A nanobody against a Lactobacillus TetR-like protein

The starting design was a 114-residue nanobody, modelled against a helical face of a TetR-like C-terminal domain-containing protein from Lactobacillus. All structures and binding outcomes here were computed, and none was checked by experiment.

Target sequence: MSNETIEKLFYQILIKIRDNKLFYLNMLMITKEPREFYSTLRKEIAHAIELYMRPRGSFSVRQVEVISNGIYAIIFNWILNDCKPDIRDVYQSINLLLEHLESNTKTLKK

Starting nanobody: QVQLVESGGGLVQAGGSLRLSCAASGSISRFVDAGWYRQAPGKQRELVAAIFFNGKIDYADSVKGRFTLSRDNAKNTVYLQMNSLKPEDTAVYYCNVLGRRSYWGQGTQVTVSS

This is the structural model for those sequences.
């Protein structure tokens, strides 16, 4: 239940960006204008990761920070590349990071 | 683990229609998208149509206006209505769902004769 909700949150973020890609691309090309917009994106990603991690047990602030920055970098570069490759490929890249974190969390729990 | 069972493939003349079905062993509403891919001999597998969890549907340009994807969450089934079929639509059609990982059906052959 909660994992499906978190997965849908990430997928919905990607859909929103792709369907409005000209807007997001223009925001990136204006380096000092709407930094608040991308700060909000970072916060959404961090929140989604915290929701993802909560049912999986304890996690550190460092783990959340590292994965959040990795996911942000994936999305940031995707926007710069005119939202290519397809949304499905980008989502799978995000999942690889989350799976790596999940695997390390299980090890730490022991 | 989810199992996907495709049906509805076959041989049809150009201009004809087929309806593909993909029945899932579990709830398809759990996945972020569901849909169909196809692979012709000697070609890479390509997206045909996908329905997102929010109801939005993506179609390949080559099938827009001819194919219609739909979903029945109560039956855990995804349908592909294929109209105005062309010989270039000949391929093995695969059902796919995307969640944590991708899950694939075994494929169903669609052959469109000229």
């Amino acid at each position: 239940m909660s994992n499906e909700t978190i997965e849908k949150l990430f997928y919905q973020i990607l859909i929103k960006i792709r369907d409005n890609k000209l807007f997001y691309l223009n925001m990136l090309m204006i380096t000092k204008e709407p930094r608040e917009f991308y700060s909000t994106l970072r916060k959404e990603i961090a929140h989604a990761i915290e929701l993802y991690m909560r049912p999986r047990g304890s996690f550190s602030v460092r783990q959340v920070e590292v994965i959040s920055n990795g996911i942000y970098a994936i999305i940031f570069n995707w926007i710069l590349n005119d939202c290519k490759p397809d949304i499905r490929d980008v989502y799978q890249s995000i999942n690889l990071l989350l799976e790596h974190l999940e695997s390390n969390t299980k090890t730490l729990k022991k | 683990q989810v199992q996907l069972v495709e049906s509805g493939g076959g041989l049809v003349q150009a201009g004809g229609s087929l309806r593909l079905s993909c029945a899932a062993s579990g709830s398809i509403s759990r996945f972020v998208d569901a849909g169909w891919y196809r692979q012709a001999p000697g070609k890479q597998r390509e997206l045909v149509a996908a329905i997102f969890f929010n109801g939005k549907i993506d179609y390949a340009d080559s099938v827009k206006g001819r194919f219609t994807l739909s979903r029945d969450n109560a039956k855990n089934t995804v349908y592909l209505q294929m109209n105005s079929l062309k010989p270039e639509d000949t391929a093995v059609y695969y059902c796919n769902v995307l969640g944590r990982r991708s899950y694939w059906g075994q494929g169903t052959q669609v052959t469109v004769s000229s």

Numbering runs sequentially along each chain and follows no antibody scheme. The binder's Val32, Asp33, Phe52 and Phe53 gathered around the target's Tyr11, while its Leu98 lay against the target's Arg88, Tyr91 and Gln92. Salt bridges joined the binder's Arg30, Asp33 and Asp58 to the target's Glu4, Arg88 and Arg18, respectively, and the binder's Arg100 and Arg101 reached nearby target glutamates. Each step mutated the current lead, the best design up to that point.

Step 1. The binder received asparagine in place of Ser29 in CDR1 and isoleucine in place of Phe52 in CDR2. Ser29 had made a backbone hydrogen bond to the target's Lys8, and Phe52 had rested on the target's Tyr11, Ile15 and Arg18. Predicted outcome: much tighter than the starting design. Asn29 kept the backbone bond, and Ile52 kept Tyr11 and Ile15 but left Arg18. The binder's Asp58 gained a salt bridge to the target's Arg88 as framework Tyr37 and CDR3 Asn96 let go of it, and CDR3 added backbone bonds to the target's Tyr91 and Glu7. The binder seemed to have reseated, though this step could not assign the credit. Both mutations were carried forward.

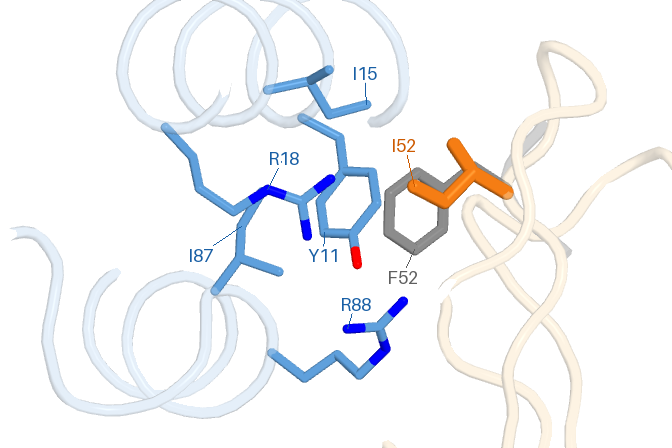
Isoleucine in place of Phe52 near the target's Tyr11, Ile15 and Arg18, with the old side chain gray, the new one orange and target residues blue. Dashes in these pictures mark polar contacts in a single prediction; only those that persist from model to model count as bonds in the text.

Step 2. Serine went back in place of the binder's Asn29, whose backbone bonded to the target's Lys8. Computed affinity roughly matched the current lead, which kept Asn29. Serine made the same bond, as a main-chain contact would allow, although the added CDR3 backbone bonds disappeared. This variant carried Ile52 as its only mutation, so the earlier gain traced to that residue.

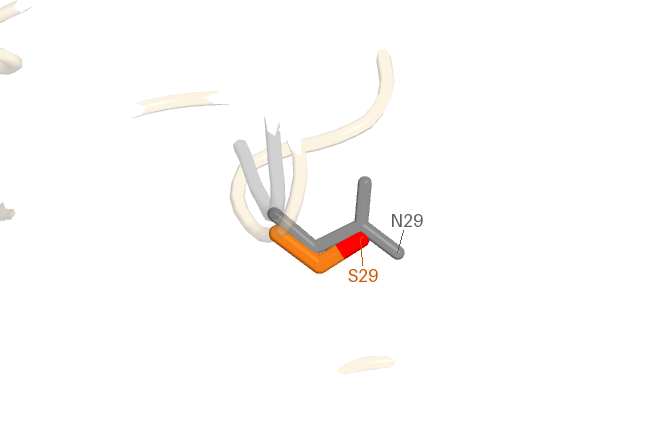
Serine in place of Asn29, with no target residue near enough to be drawn.

Step 3. CDR1 took tyrosine in place of Phe31 and phenylalanine in place of Asp33. Phe31 had only grazed the target's Lys8, whereas Asp33 had hydrogen-bonded to the target's Tyr11 and paired with Arg88. If tested, this variant would be expected to fall far behind the current lead. No reliable bound arrangement emerged. Losing the carboxylate was a plausible cause, but the mutations were not separated.

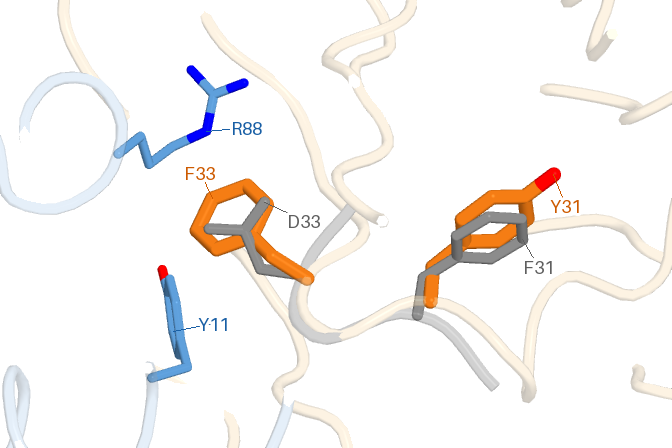
Phenylalanine in place of Asp33 and tyrosine in place of Phe31, with the target's Tyr11 and Arg88.

Step 4. CDR3 took phenylalanine in place of Leu98 and alanine in place of Arg100. Leu98 had nestled among the target's Tyr11, Arg88, Tyr91 and Gln92. Arg100 had made backbone bonds to the target's Glu7 and Asn95 and a salt bridge to Glu102. The predicted call was a large reduction in binding. Phe98 touched the same neighbors as leucine, but Ala100 bonded only to the target's Gln92, and the binder's Asp58 lost Arg88. The rigid ring may have displaced the loop, though alanine could also have contributed.

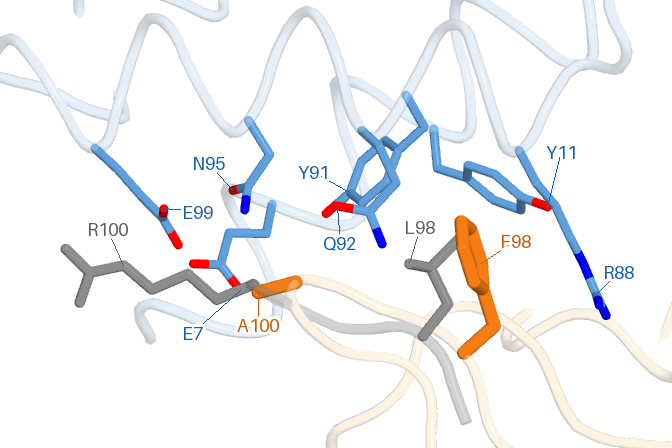
Phenylalanine in place of Leu98 and alanine in place of Arg100, near the target's Arg88, Tyr91, Gln92 and Asn95.

Step 5. Methionine went in place of the binder's Leu98, again beside the target's Tyr11, Arg88, Tyr91 and Gln92. Predicted outcome: about on par with the current lead, so leucine stayed. Met98 preserved all that packing, although CDR3 lost its backbone bonds to the target's Tyr91 and Glu7. A flexible hydrophobic chain of similar size apparently filled the space adequately.

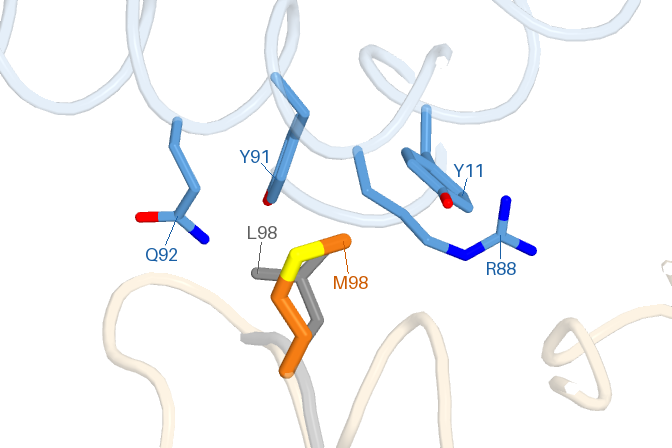
Methionine in place of Leu98 among the target's Tyr11, Arg88, Tyr91 and Gln92.

Step 6. The mutation was tyrosine in place of Asp58, the CDR2 residue bridging the target's Arg18 and Arg88. Modelled affinity dropped far below that of the current lead. The variant could not be placed with confidence. A bulky neutral ring probably could not stand in for a small negative group between positive side chains.

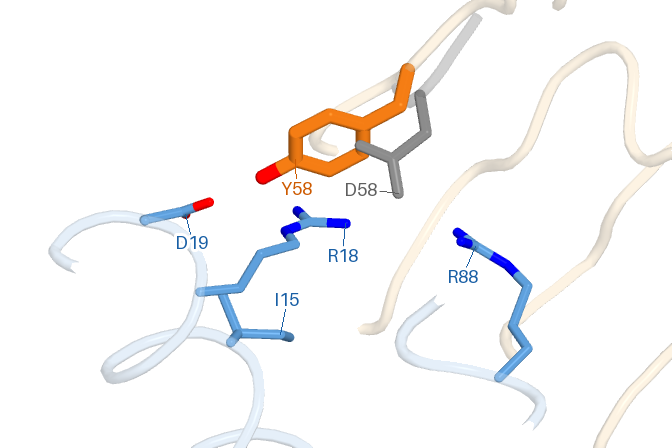
Tyrosine in place of Asp58, laid onto the earlier design's pose near the target's Arg18 and Arg88.

Step 7. The binder received glutamine in place of Ile52, which had touched the target's Tyr11 and Ile15, and tryptophan in place of Leu98, which had occupied the site by the target's Arg88 and Tyr91. This pair would be expected to test well behind the current lead. Its binding mode was unresolved. Either a polar amide on a hydrophobic patch or an oversized ring could have been responsible.

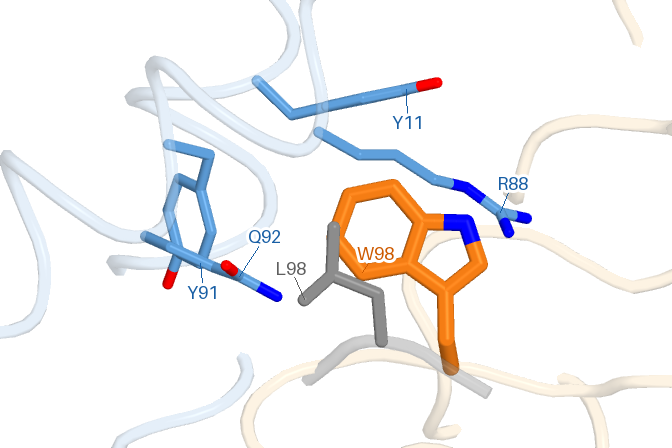
Tryptophan in place of Leu98 beside the target's Tyr11, Arg88, Tyr91 and Gln92.

Step 8. Glycine went in place of the binder's Arg100. Besides its backbone bonds to the target's Glu7 and Asn95, the arginine had paired with Glu102 while sitting near the target's like-charged Arg56. The predicted call was essentially no change in binding, and the current lead kept arginine. Gly100 retained the backbone bonds while shedding both attraction and repulsion, which may have cancelled. Alanine in step 4 had lost those bonds, so the path of the main chain seemed to matter more than the charge.

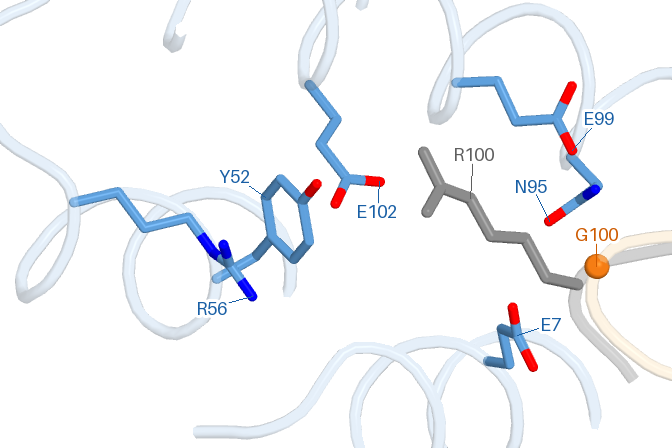
Glycine in place of Arg100 near the target's Glu7, Arg56, Asn95 and Glu102.

Step 9. CDR2 took tyrosine in place of Ile52, which had lain against the target's Tyr11 and Ile15. Predicted outcome: much looser than the current lead. The model settled on no trustworthy complex. Together with the gain on removing phenylalanine, this suggested that an aromatic ring was too bulky here.

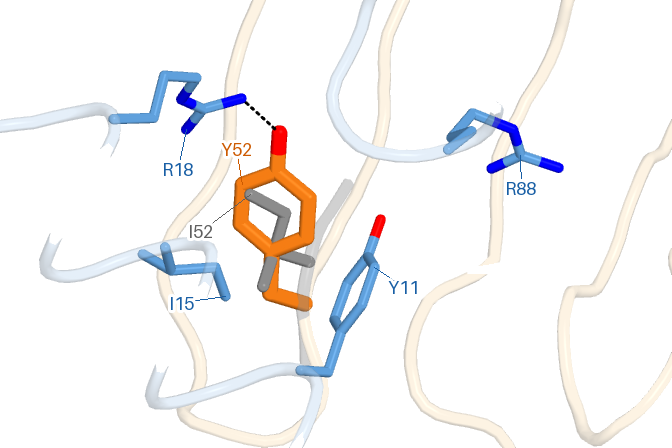
Tyrosine in place of Ile52 near the target's Tyr11, Ile15, Arg18 and Arg88.

Step 10. The mutation was isoleucine in place of the binder's Val32, which had been tucked among the target's Glu7, Lys8, Tyr11 and Tyr91. Computed affinity decreased sharply relative to the current lead. Ile32 lost Tyr91, while the binder's Asn29 and Arg30 lost the target's Lys8 and Glu4, respectively. A single extra carbon seemed enough to push CDR1 out of a snug fit.

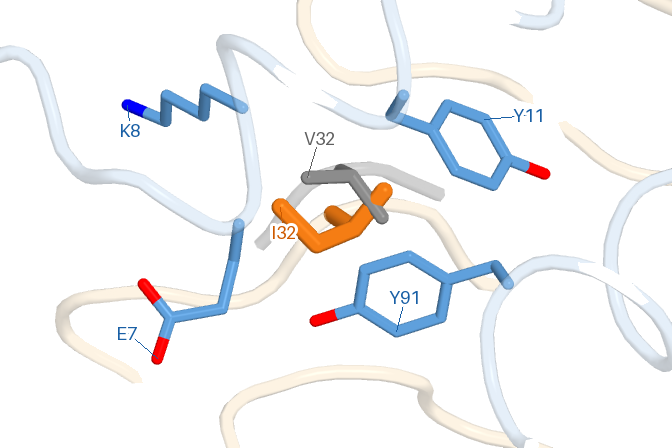
Isoleucine in place of Val32 among the target's Glu7, Lys8, Tyr11 and Tyr91.

Step 11. CDR2 took leucine in place of Ile52 and tryptophan in place of Phe53. Ile52 had covered the target's Tyr11 and Ile15, and Phe53 its Lys8, Tyr11 and Gln12. If tested, the variant should trail the current lead by a wide margin, according to the prediction. No dependable pose was found. Both mutations kept hydrophobic character, so shape was the likely problem, at either position or both.

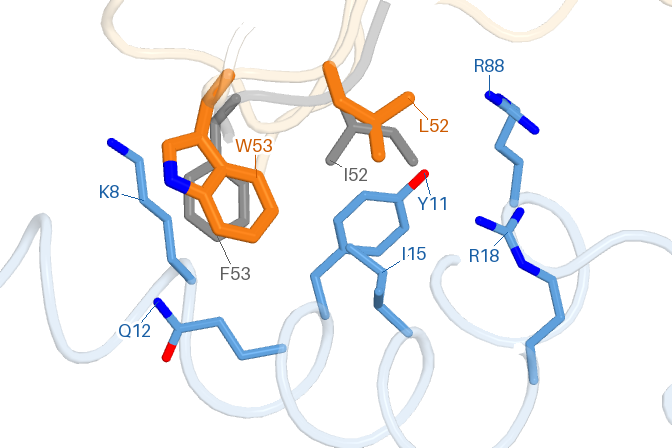
Leucine in place of Ile52 and tryptophan in place of Phe53, near the target's Lys8, Tyr11, Gln12 and Ile15.

Step 12. Isoleucine went in place of the binder's Phe53, the ring spanning the target's Lys8, Tyr11 and Gln12. The predicted call was reduced binding, plainly though not drastically. Ile53 reached only Lys8, and the binder's Val32 and Leu98 lost the target's Glu7 and Tyr11, respectively. The shorter side chain probably could not cover the helix surface as the flat ring had.

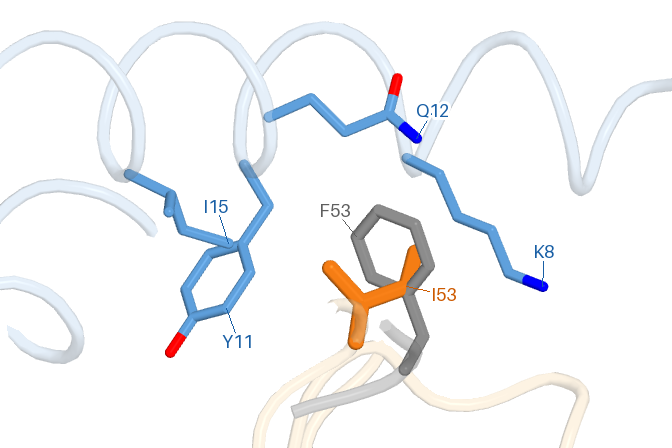
Isoleucine in place of Phe53 beside the target's Lys8, Tyr11, Gln12 and Ile15.

Step 13. The binder received serine in place of Asp33, which had engaged both the target's Tyr11 and Arg88. Predicted outcome: far looser than the current lead. Ser33 hydrogen-bonded to Arg88, but the salt bridge and all its contact with Tyr11 were gone. Being small and polar was apparently insufficient without the charge and reach of aspartate.

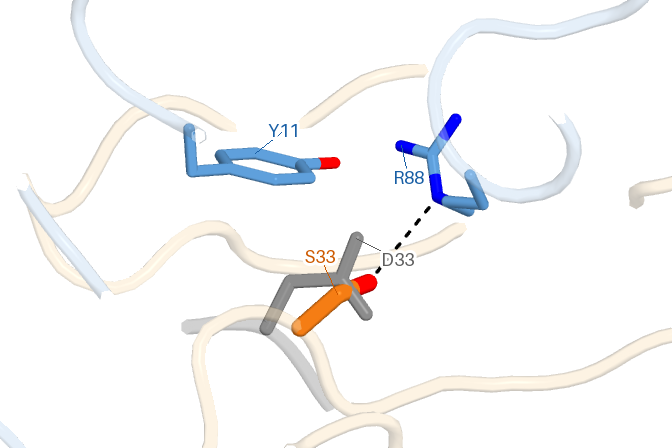
Serine in place of Asp33 with the target's Tyr11 and Arg88.

Step 14. CDR2 took glutamine in place of Lys56, which had formed a salt bridge with the target's Asp19. Modelled affinity increased clearly relative to the current lead, and Gln56 was carried forward. Glutamine held Asp19 through a hydrogen bond, while the binder's Arg30 lost its salt bridge to the target's Glu4. These contacts alone did not explain the gain. Lysine had sat near the target's Arg18 in the starting design, so a neutral amide may have relieved repulsion.

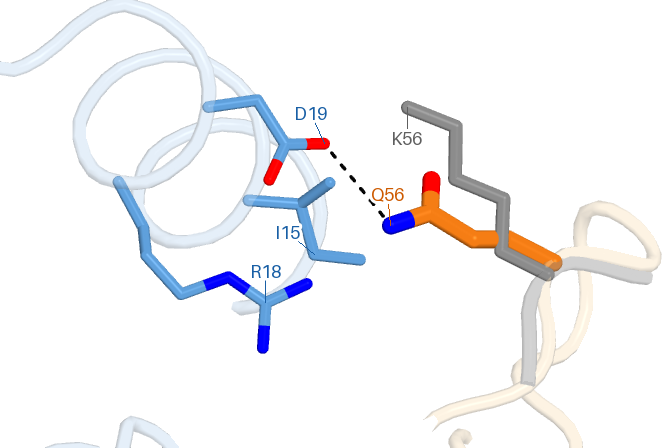
Glutamine in place of Lys56 near the target's Ile15, Arg18 and Asp19.

Step 15. The binder received glutamate in place of Val32, from the pocket by the target's Glu7, Lys8, Tyr11 and Tyr91, and phenylalanine in place of Asp58, the partner of the target's Arg18 and Arg88. The variant would be expected to come out far behind the current lead, now bearing Gln56. It yielded no convincing complex. Putting a charge in a tight pocket and removing one from between arginines were both plausible causes.

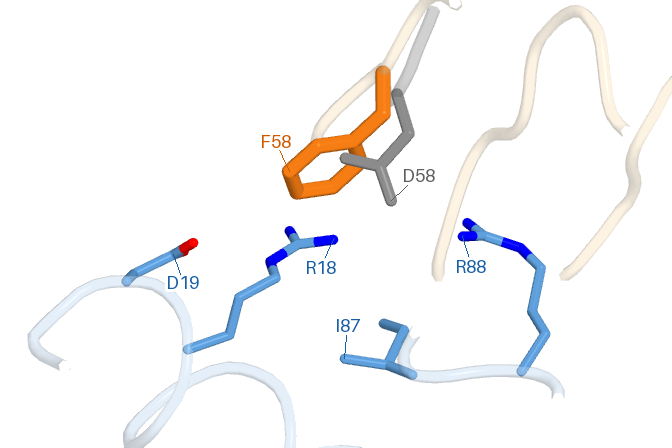
Phenylalanine in place of Asp58, laid onto the earlier design's pose near the target's Arg18 and Arg88.

Step 16. Arginine went in place of the binder's Asp33, the partner of the target's Tyr11 and Arg88. The predicted call was a severe loss of binding. The variant's position on the target remained uncertain. A long positive side chain would presumably both crowd the site and repel Arg88.

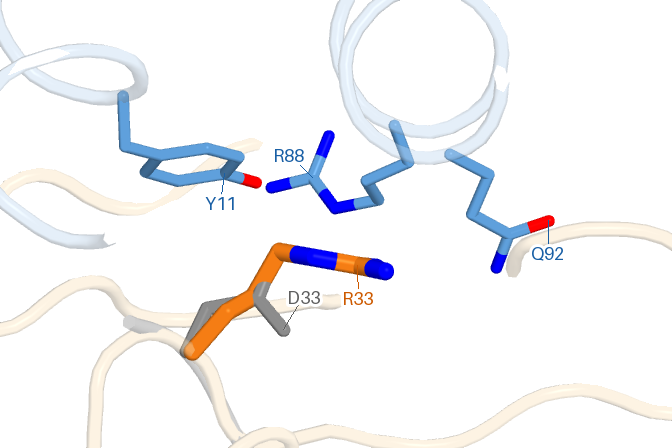
Arginine in place of Asp33, laid onto the earlier design's pose near the target's Tyr11, Arg88 and Gln92.

Step 17. The binder received aspartate in place of Asn54, which had just brushed the target's Gln12 and Ile15, and glutamine in place of Leu98, which had leaned on the target's Tyr11, Arg88 and Tyr91. Predicted outcome: much looser than the current lead. No credible pose resulted. Glutamine resembles the tolerated methionine in size, so its polarity was suspect, but the new charge at position 54 could not be excluded.

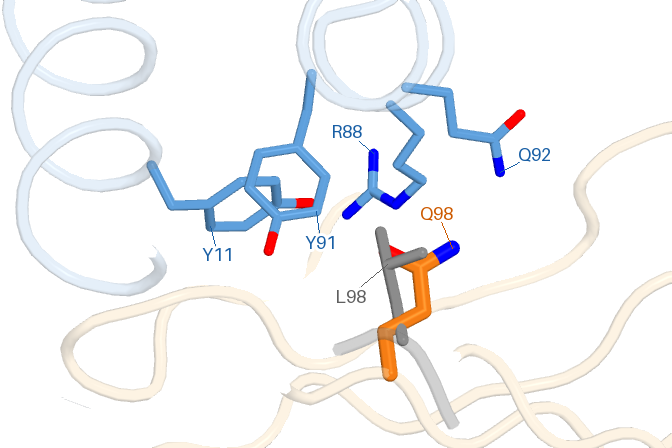
Glutamine in place of Leu98, laid onto the earlier design's pose among the target's Tyr11, Arg88, Tyr91 and Gln92.

Step 18. The binder took tyrosine in place of Asp33, which had held the target's Tyr11 and Arg88, and valine in place of Ile52, which had packed against Tyr11 and Ile15. Computed affinity fell steeply relative to the current lead. The model again offered no firm placement. The result fitted the other replacements of Asp33, leaving valine's own effect unknown.

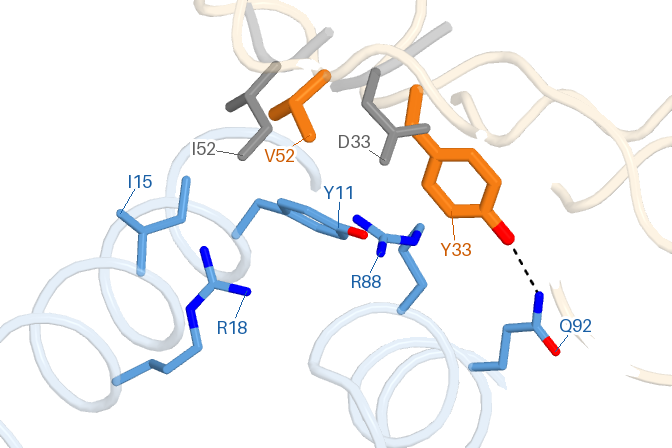
Tyrosine in place of Asp33 and valine in place of Ile52, near the target's Tyr11, Ile15 and Arg88.

The best design overall came from step 14 and carried Asn29, Ile52 and Gln56. It was predicted to bind far better than the starting design, with moderate confidence in the modelled interface.

Final nanobody: QVQLVESGGGLVQAGGSLRLSCAASGSINRFVDAGWYRQAPGKQRELVAAIIFNGQIDYADSVKGRFTLSRDNAKNTVYLQMNSLKPEDTAVYYCNVLGRRSYWGQGTQVTVSS

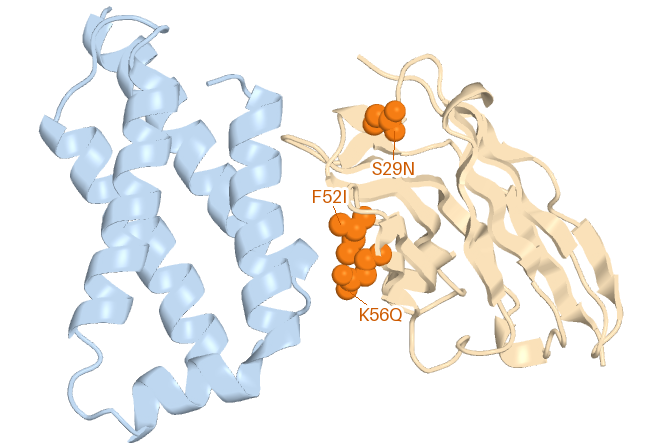
The whole final complex, with the target pale blue, the binder pale orange and the side chains that differ from the start as orange spheres.

The predictions favored closely fitted hydrophobic side chains around the target's Tyr11. On the binder, that meant valine at 32, isoleucine at 52, phenylalanine at 53, and leucine or methionine at 98. They also favored aspartates at binder positions 33 and 58, facing the target's Arg88 and Arg18, and neutral glutamine at 56 beside the target's Asp19. Binder positions 29 and 100 appeared to work mainly through their backbones and tolerated serine and glycine, respectively.

The models argued against replacing either aspartate, enlarging Val32, putting an aromatic ring at 52 or exchanging the ring at 53 for a smaller branched chain. Aromatic or polar residues at 98 also looked unfavorable, though they were tried only alongside other mutations.